# Minibinder variants against a Peptidase M48 domain-containing protein

The target is a Peptidase M48 domain-containing protein from Pseudomonadota, possibly a single domain of it.

Target sequence: MKYLILIILLTLNLNAKAESVPEIADPKLNDVALAIYVEGEIVILYNPNFCNMLGPLVCKFFLAHEYGHINLGHVLTGTYSAQTDLEADCWAVKNAPLLHVQAAHQHFLKDGFMGNWPHGTGVKRAERMSYCSAF

Starting binder sequence: MRRLSEISIIELIKYLLRFRREYKNADPGSPFARIAGLSLKKQVKIFQSYIDKHPDGEIDIDDEEEFEEALEKARAF

Every structure and binding outcome here is computed, not measured.

## I10→V/R18→T

In the binder's first helix, I10 packs against target I36, and R18 forms a salt bridge with target E39. Should we worry that I10→V/R18→T might wreck binding?

Prediction: Yes. The variant fares far worse than its parent, the best design so far, which here is the starting binder. No reliable bound structure emerges. Valine only trims a hydrophobic side chain, whereas threonine lacks arginine's charge and reach, so the lost salt bridge is the likelier cause.

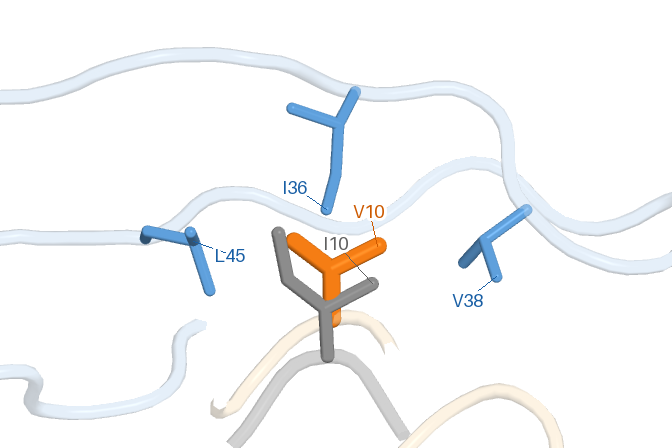
I10→V near target I36, V38 and L45, with the old side chain gray, the new one orange and target residues blue. Dashes in these pictures mark polar contacts in a single prediction; some don't hold up in repeat predictions, and the text doesn't count them.

## L17→Q/R21→K

Also in helix 1, L17 lies against target V38, E39 and E41, while R21 bonds to both the carboxylate and the backbone of E39. Is L17→Q/R21→K positive, negative or null for affinity?

Prediction: Strongly negative, most likely. The binder cannot be placed with confidence. Glutamine makes a hydrophobic contact polar, and lysine, though positive, offers fewer hydrogen-bonding options than arginine. Either could be responsible.

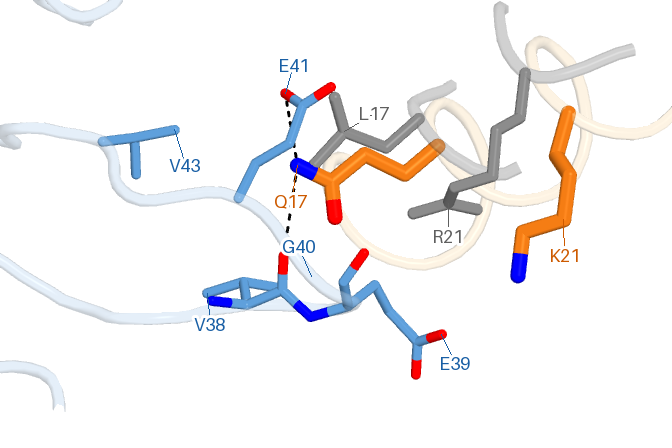
L17→Q/R21→K with target V38, E39, G40, E41 and V43.

## I13→Q/K14→L/L40→F

Binder I13 and K14, in helix 1, touch target I24 and E39 respectively. L40, in helix 3, meets target P22 and I24. Plainly put, does I13→Q/K14→L/L40→F help or harm binding?

Prediction: It harms it greatly, leaving no dependable binding mode. A polar amide beside I24, a lost positive charge beside E39 and a bulky ring beside P22 are all plausible liabilities.

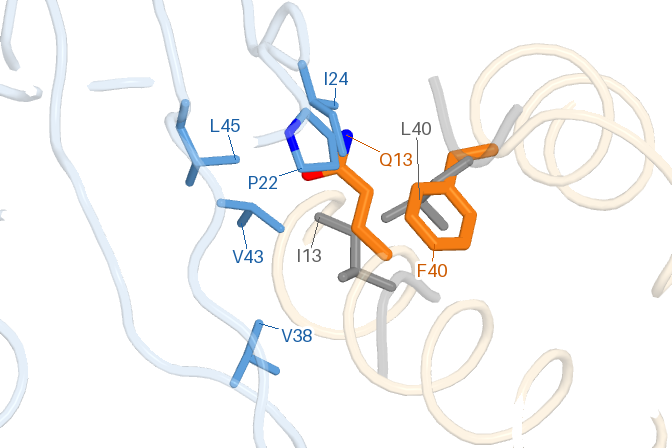
I13→Q/L40→F overlaid on the parent's pose, with target P22, I24, V38, V43 and L45.

## S8→T/I13→A

Binder S8 sits in a loop without lasting target contact, and I13 rests on target I24. Is there reason to fear that S8→T/I13→A ruins binding?

Prediction: Yes, binding is expected to worsen sharply. The complex becomes uncertain. Since serine to threonine is a mild change, suspicion falls on alanine, which is probably too small to cover I24.

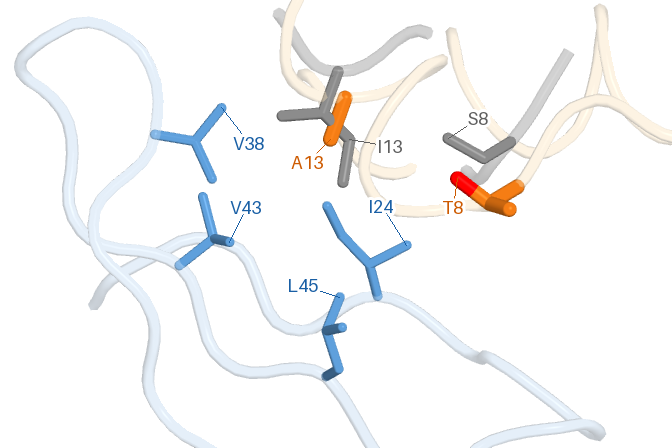
S8→T/I13→A with target I24, V38, V43 and L45.

## R18→E/R21→G/L40→W

The binder's R18 and R21 both pair with target E39, and its L40 covers target P22 and I24. How does R18→E/R21→G/L40→W rate for affinity: positive, negative or null?

Prediction: Very negative, most likely. No trustworthy pose remains. Both salt bridges become impossible, and the new glutamate should repel E39. Glycine may also loosen the helix, and tryptophan may crowd a space that suits leucine.

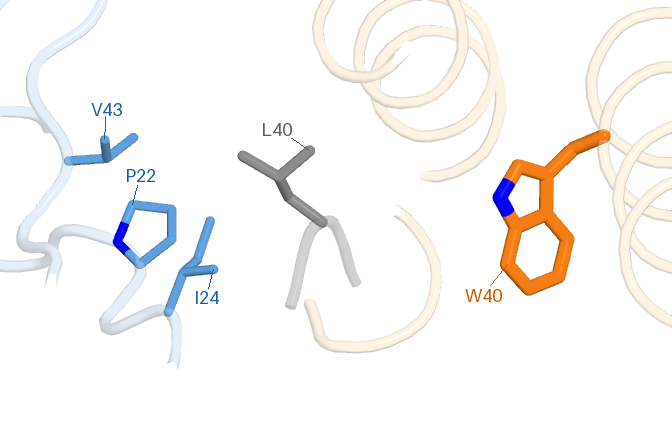
L40→W superimposed on the parent's pose, with target P22, I24 and V43.

## R21→N/K41→Y

Binder R21 grips target E39, while K41, in helix 3, only grazes target E23, I24 and Y46. Does R21→N/K41→Y help or harm?

Prediction: It harms, by a wide margin. The binder finds no convincing position. Asparagine is neutral and probably too short to reproduce arginine's bonds, though the tyrosine may share the blame.

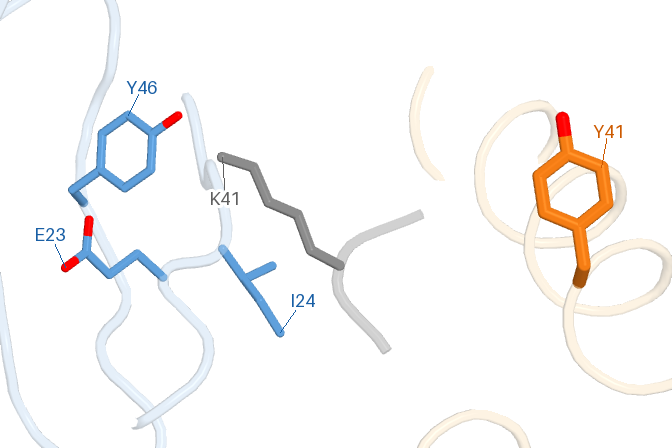
K41→Y laid over the parent's pose, with target E23, I24 and Y46.

## R18→Y/V44→L

Binder R18 makes a salt bridge to target E39, and V44, in helix 3, contacts target I24. Should R18→Y/V44→L make us nervous about binding?

Prediction: Yes, modelled binding is far worse. There is no reliable arrangement to inspect. Tyrosine cannot supply the charge that complements E39, and the larger leucine might disturb the fit around I24.

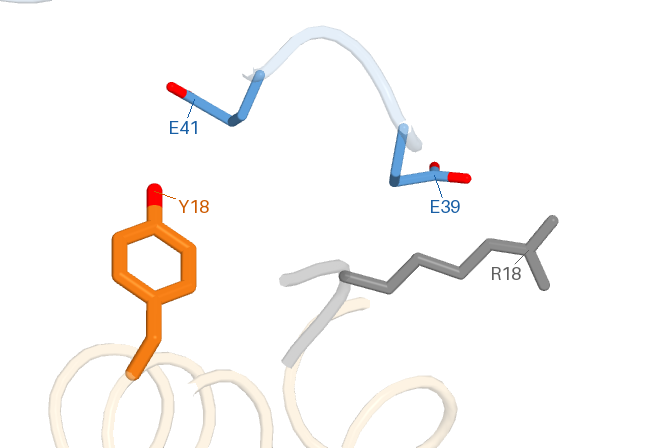
R18→Y overlaid on the parent's pose, with target E39 and E41.

## I9→L/R18→E

In binder helix 1, I9 leans on target D26, and R18 pairs with target E39. Would you rate I9→L/R18→E positive, negative or null for affinity?

Prediction: Heavily negative, most likely. The docking is again uncertain. Leucine preserves size and hydrophobicity, so the stronger suspect is the charge reversal facing E39.

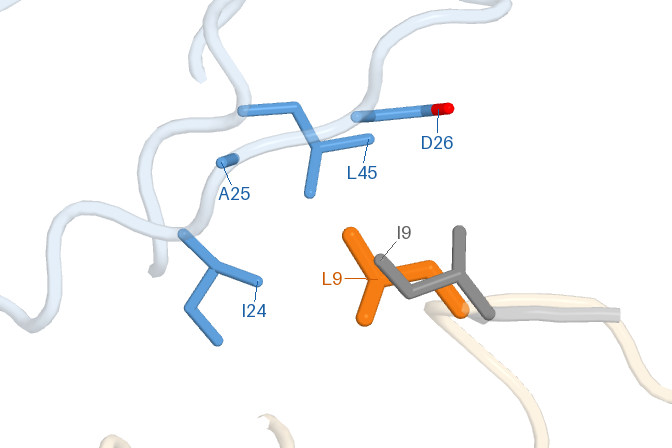
I9→L superimposed on the parent's pose, with target I24, A25, D26 and L45.

## R3→K/I10→V

Binder R3 lies in a loop with no persistent target contact, and I10 touches target I36. In plain terms, does R3→K/I10→V help or harm?

Prediction: It helps, and this variant becomes the parent. V10 still reaches I36, K3 has no steady contact, and binder K41 now packs against target I24. Which replacement brings the gain is unresolved. Valine is evidently acceptable at position 10, which points to R18→T as the trouble in I10→V/R18→T.

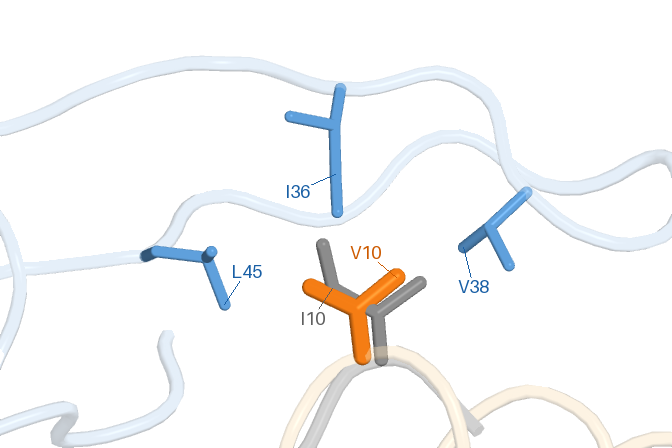
I10→V beside target I36, V38 and L45.

## I13→Q/K14→I

In the new parent, I13 sits against target I24 and K14 against target E39. Should we worry that I13→Q/K14→I might wreck binding?

Prediction: Yes, binding is expected to deteriorate badly. No credible pose is found. As with the earlier glutamine and alanine, position 13 loses a large hydrophobic side chain, which probably matters. Removing the lysine near E39 may add to the cost.

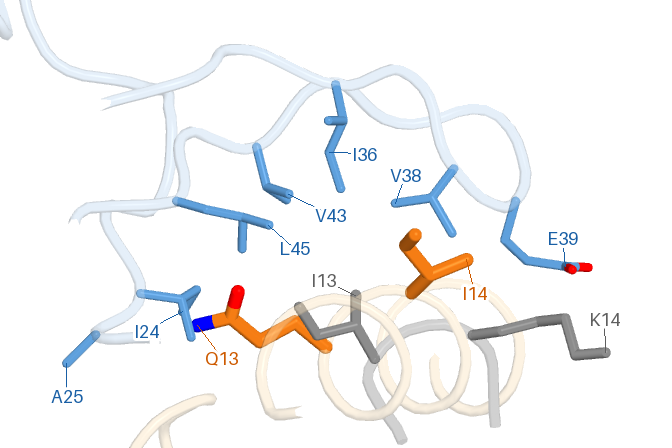
I13→Q/K14→I laid over the parent's pose, with target I24, A25, I36, V38, E39, V43 and L45.

## L17→F/R18→N

Binder L17 spans target V38, E39 and E41, and its neighbor R18 bridges to E39. Is L17→F/R18→N positive, negative or null for affinity?

Prediction: Negative, most likely. F17 keeps E39 and E41 but trades V38 for target V43, while N18 merely brushes E39. Binder K41 also loses its packing on target I24. The missing salt bridge is a likely cost, possibly compounded by the ring's different fit.

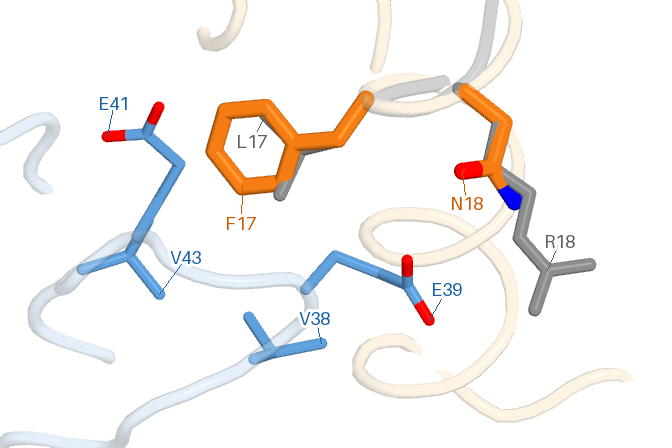
L17→F/R18→N with target V38, E39, E41 and V43.

## I9→L/R21→M

Binder I9 contacts target D26. R21 lies along target E39, making a salt bridge and a hydrogen bond to its backbone. Does I9→L/R21→M help or harm binding?

Prediction: It harms. L9 keeps D26 and adds target I24, but M21 makes no lasting contact and binder V10 slips off target I36. Methionine is long but lacks arginine's charge and hydrogen-bond donors, a loss that the extra packing apparently cannot offset.

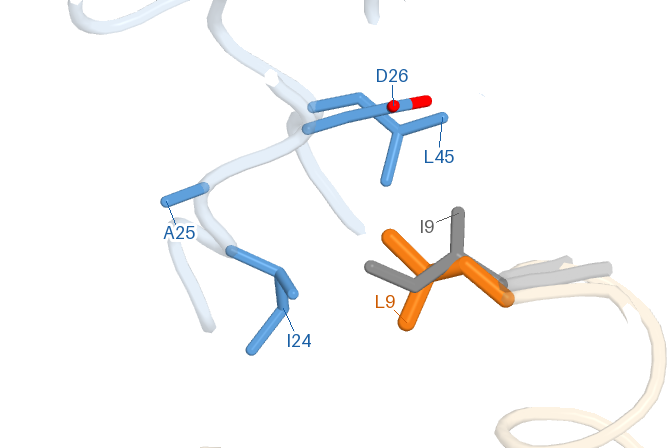
I9→L with target I24, A25, D26 and L45.

## I9→V/R75→F

Binder I9 rests on target D26, while R75, in helix 4, has no steady target contact. Is there cause to fear that I9→V/R75→F spoils binding?

Prediction: No, it should enhance it, and both replacements pass into the next parent. V9 retains D26, and F75 does not engage the target. A smaller branched side chain seems sufficient at position 9, but the contacts do not explain the gain.

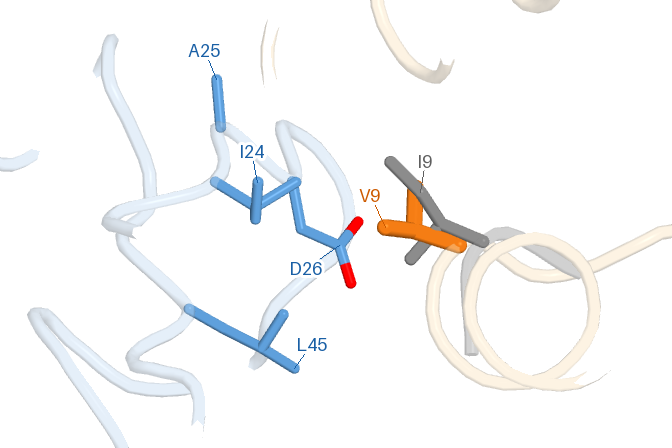
I9→V beside target I24, A25, D26 and L45.

## R21→Y/K41→Y

The parent's R21 holds target E39 by side chain and backbone, and its K41 packs against target I24. How does R21→Y/K41→Y rate: positive, negative or null for affinity?

Prediction: Strongly negative, most likely. Y21 has no stable contact, and Y41 only skims target E23 and I24. Losing arginine's bonds to E39 is probably the main cost, although this pair cannot separate the two tyrosines' effects.

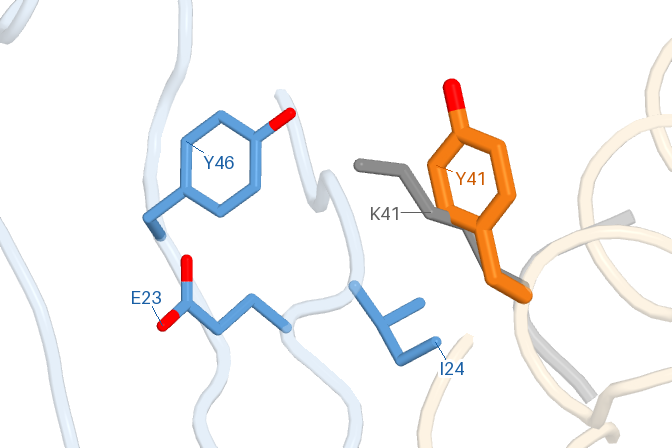
K41→Y with target E23, I24 and Y46.

## K14→Y/R21→G/L40→M

Binder K14 and R21 both meet target E39, and L40 lies on target P22 and I24. Simply put, does K14→Y/R21→G/L40→M help or harm?

Prediction: It harms severely. Y14 touches target V38 as well as E39, M40 adds target V43, and binder R20 gains a salt bridge to target E41. However, G21 makes no steady contact, and the unchanged R18 also lets go of E39. The additions apparently cannot substitute for the arginines' hold on that glutamate.

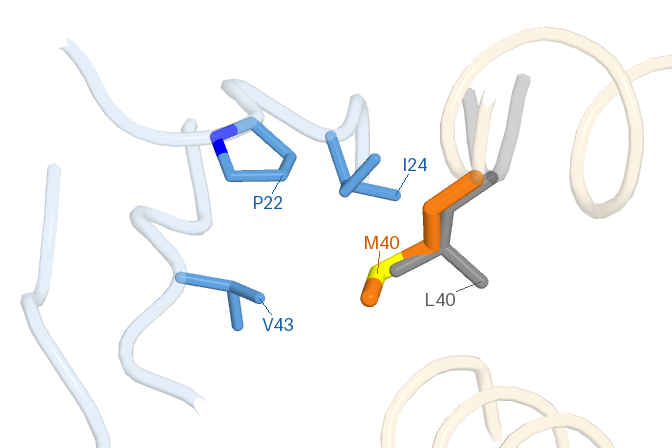
L40→M with target P22, I24 and V43.

## K14→A/L16→I

In binder helix 1, K14 packs against target E39, while L16 has no consistent target contact. Should we be concerned that K14→A/L16→I damages binding?

Prediction: Yes, binding is expected to worsen. A14 makes only glancing contact with target V38 and E39, and I16 remains uninvolved. Lysine's length and charge probably suit the glutamate, though the beta-branched isoleucine could also unsettle the helix.

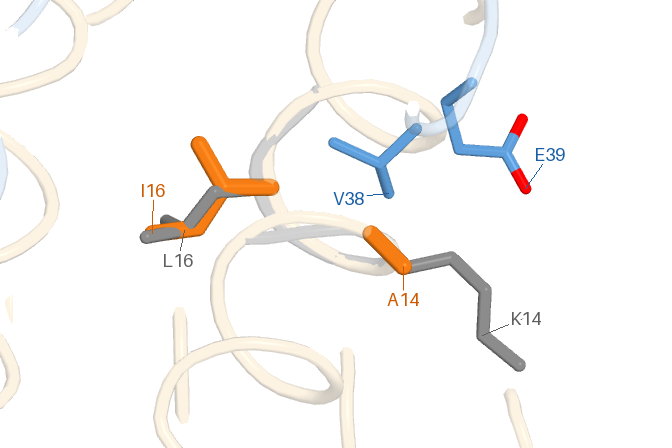
K14→A/L16→I with target V38 and E39.

## P31→V/K41→A/Q48→L

Binder K41 contacts target I24. Neither P31, in helix 2, nor Q48, in helix 3, steadily touches the target. Is P31→V/K41→A/Q48→L positive, negative or null for affinity?

Prediction: Positive, most likely, and all three replacements are carried forward. V31 makes no lasting contact, A41 grazes target E23 and I24, and L48 lightly touches target A25 and P27. K41's packing is thus dispensable here. Leucine may suit that nonpolar edge, or the binder's fold may benefit, but no single replacement can take the credit.

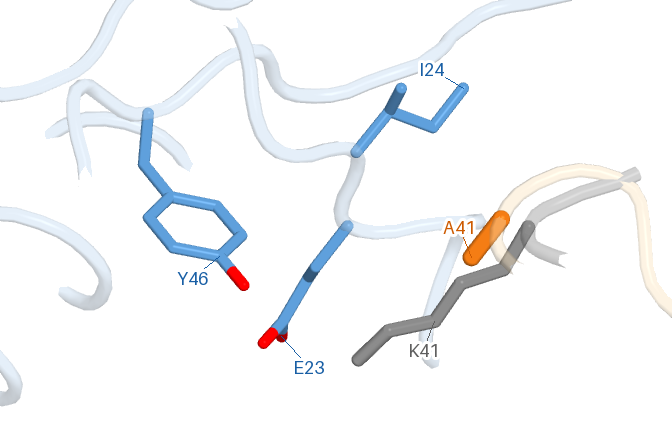
K41→A with target E23, I24 and Y46.

## A36→L/E69→K

Binder A36, in helix 2, and E69, in helix 4, both lack steady target contacts. Plainly, does A36→L/E69→K help or harm?

Prediction: Neither, really, so the parent is retained. L36 and K69 also stay off the interface, which probably explains why added bulk and a reversed charge matter so little.

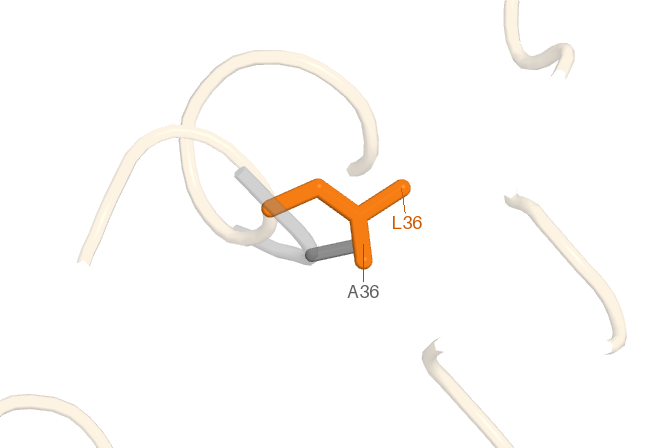
A36→L, with no target residue near enough to be drawn.

## The best design and what the target wants

The best design is the P31→V/K41→A/Q48→L variant, which also inherits R3→K/I10→V and I9→V/R75→F. Its modelled interface is confident, and it is predicted to bind far better than the starting binder.

Final binder sequence: MRKLSEISVVELIKYLLRFRREYKNADPGSVFARIAGLSLAKQVKIFLSYIDKHPDGEIDIDDEEEFEEALEKAFAF

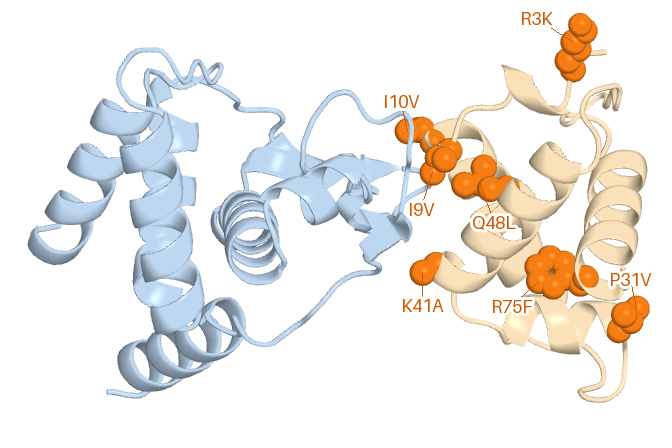
The whole final complex, with the target pale blue, the binder pale orange and side chains that differ from the start as orange spheres.

The predictions favor positive side chains around target E39, which sits in a loop. Binder R18 and R21 form salt bridges with it, R21 also bonds to its backbone, and K14 packs alongside. Every variant replacing one of these fares worse, although each carries other replacements too.

They also favor aliphatic side chains over the target's strands: binder I13 on I24 and V38, L17 on V38, E39 and E41, L40 on P22 and I24, and V44 on I24. Valine suffices at binder positions 9 and 10, against target D26 and I36. Peripheral positions such as 3, 31, 41, 48 and 75 leave room for change.

The predictions argue against neutral or acidic residues in place of the two arginines, even when other contacts are gained, and against small or polar residues at position 13. More tentatively, they disfavor a polar residue at 17 and added bulk at 17, 40 or 44.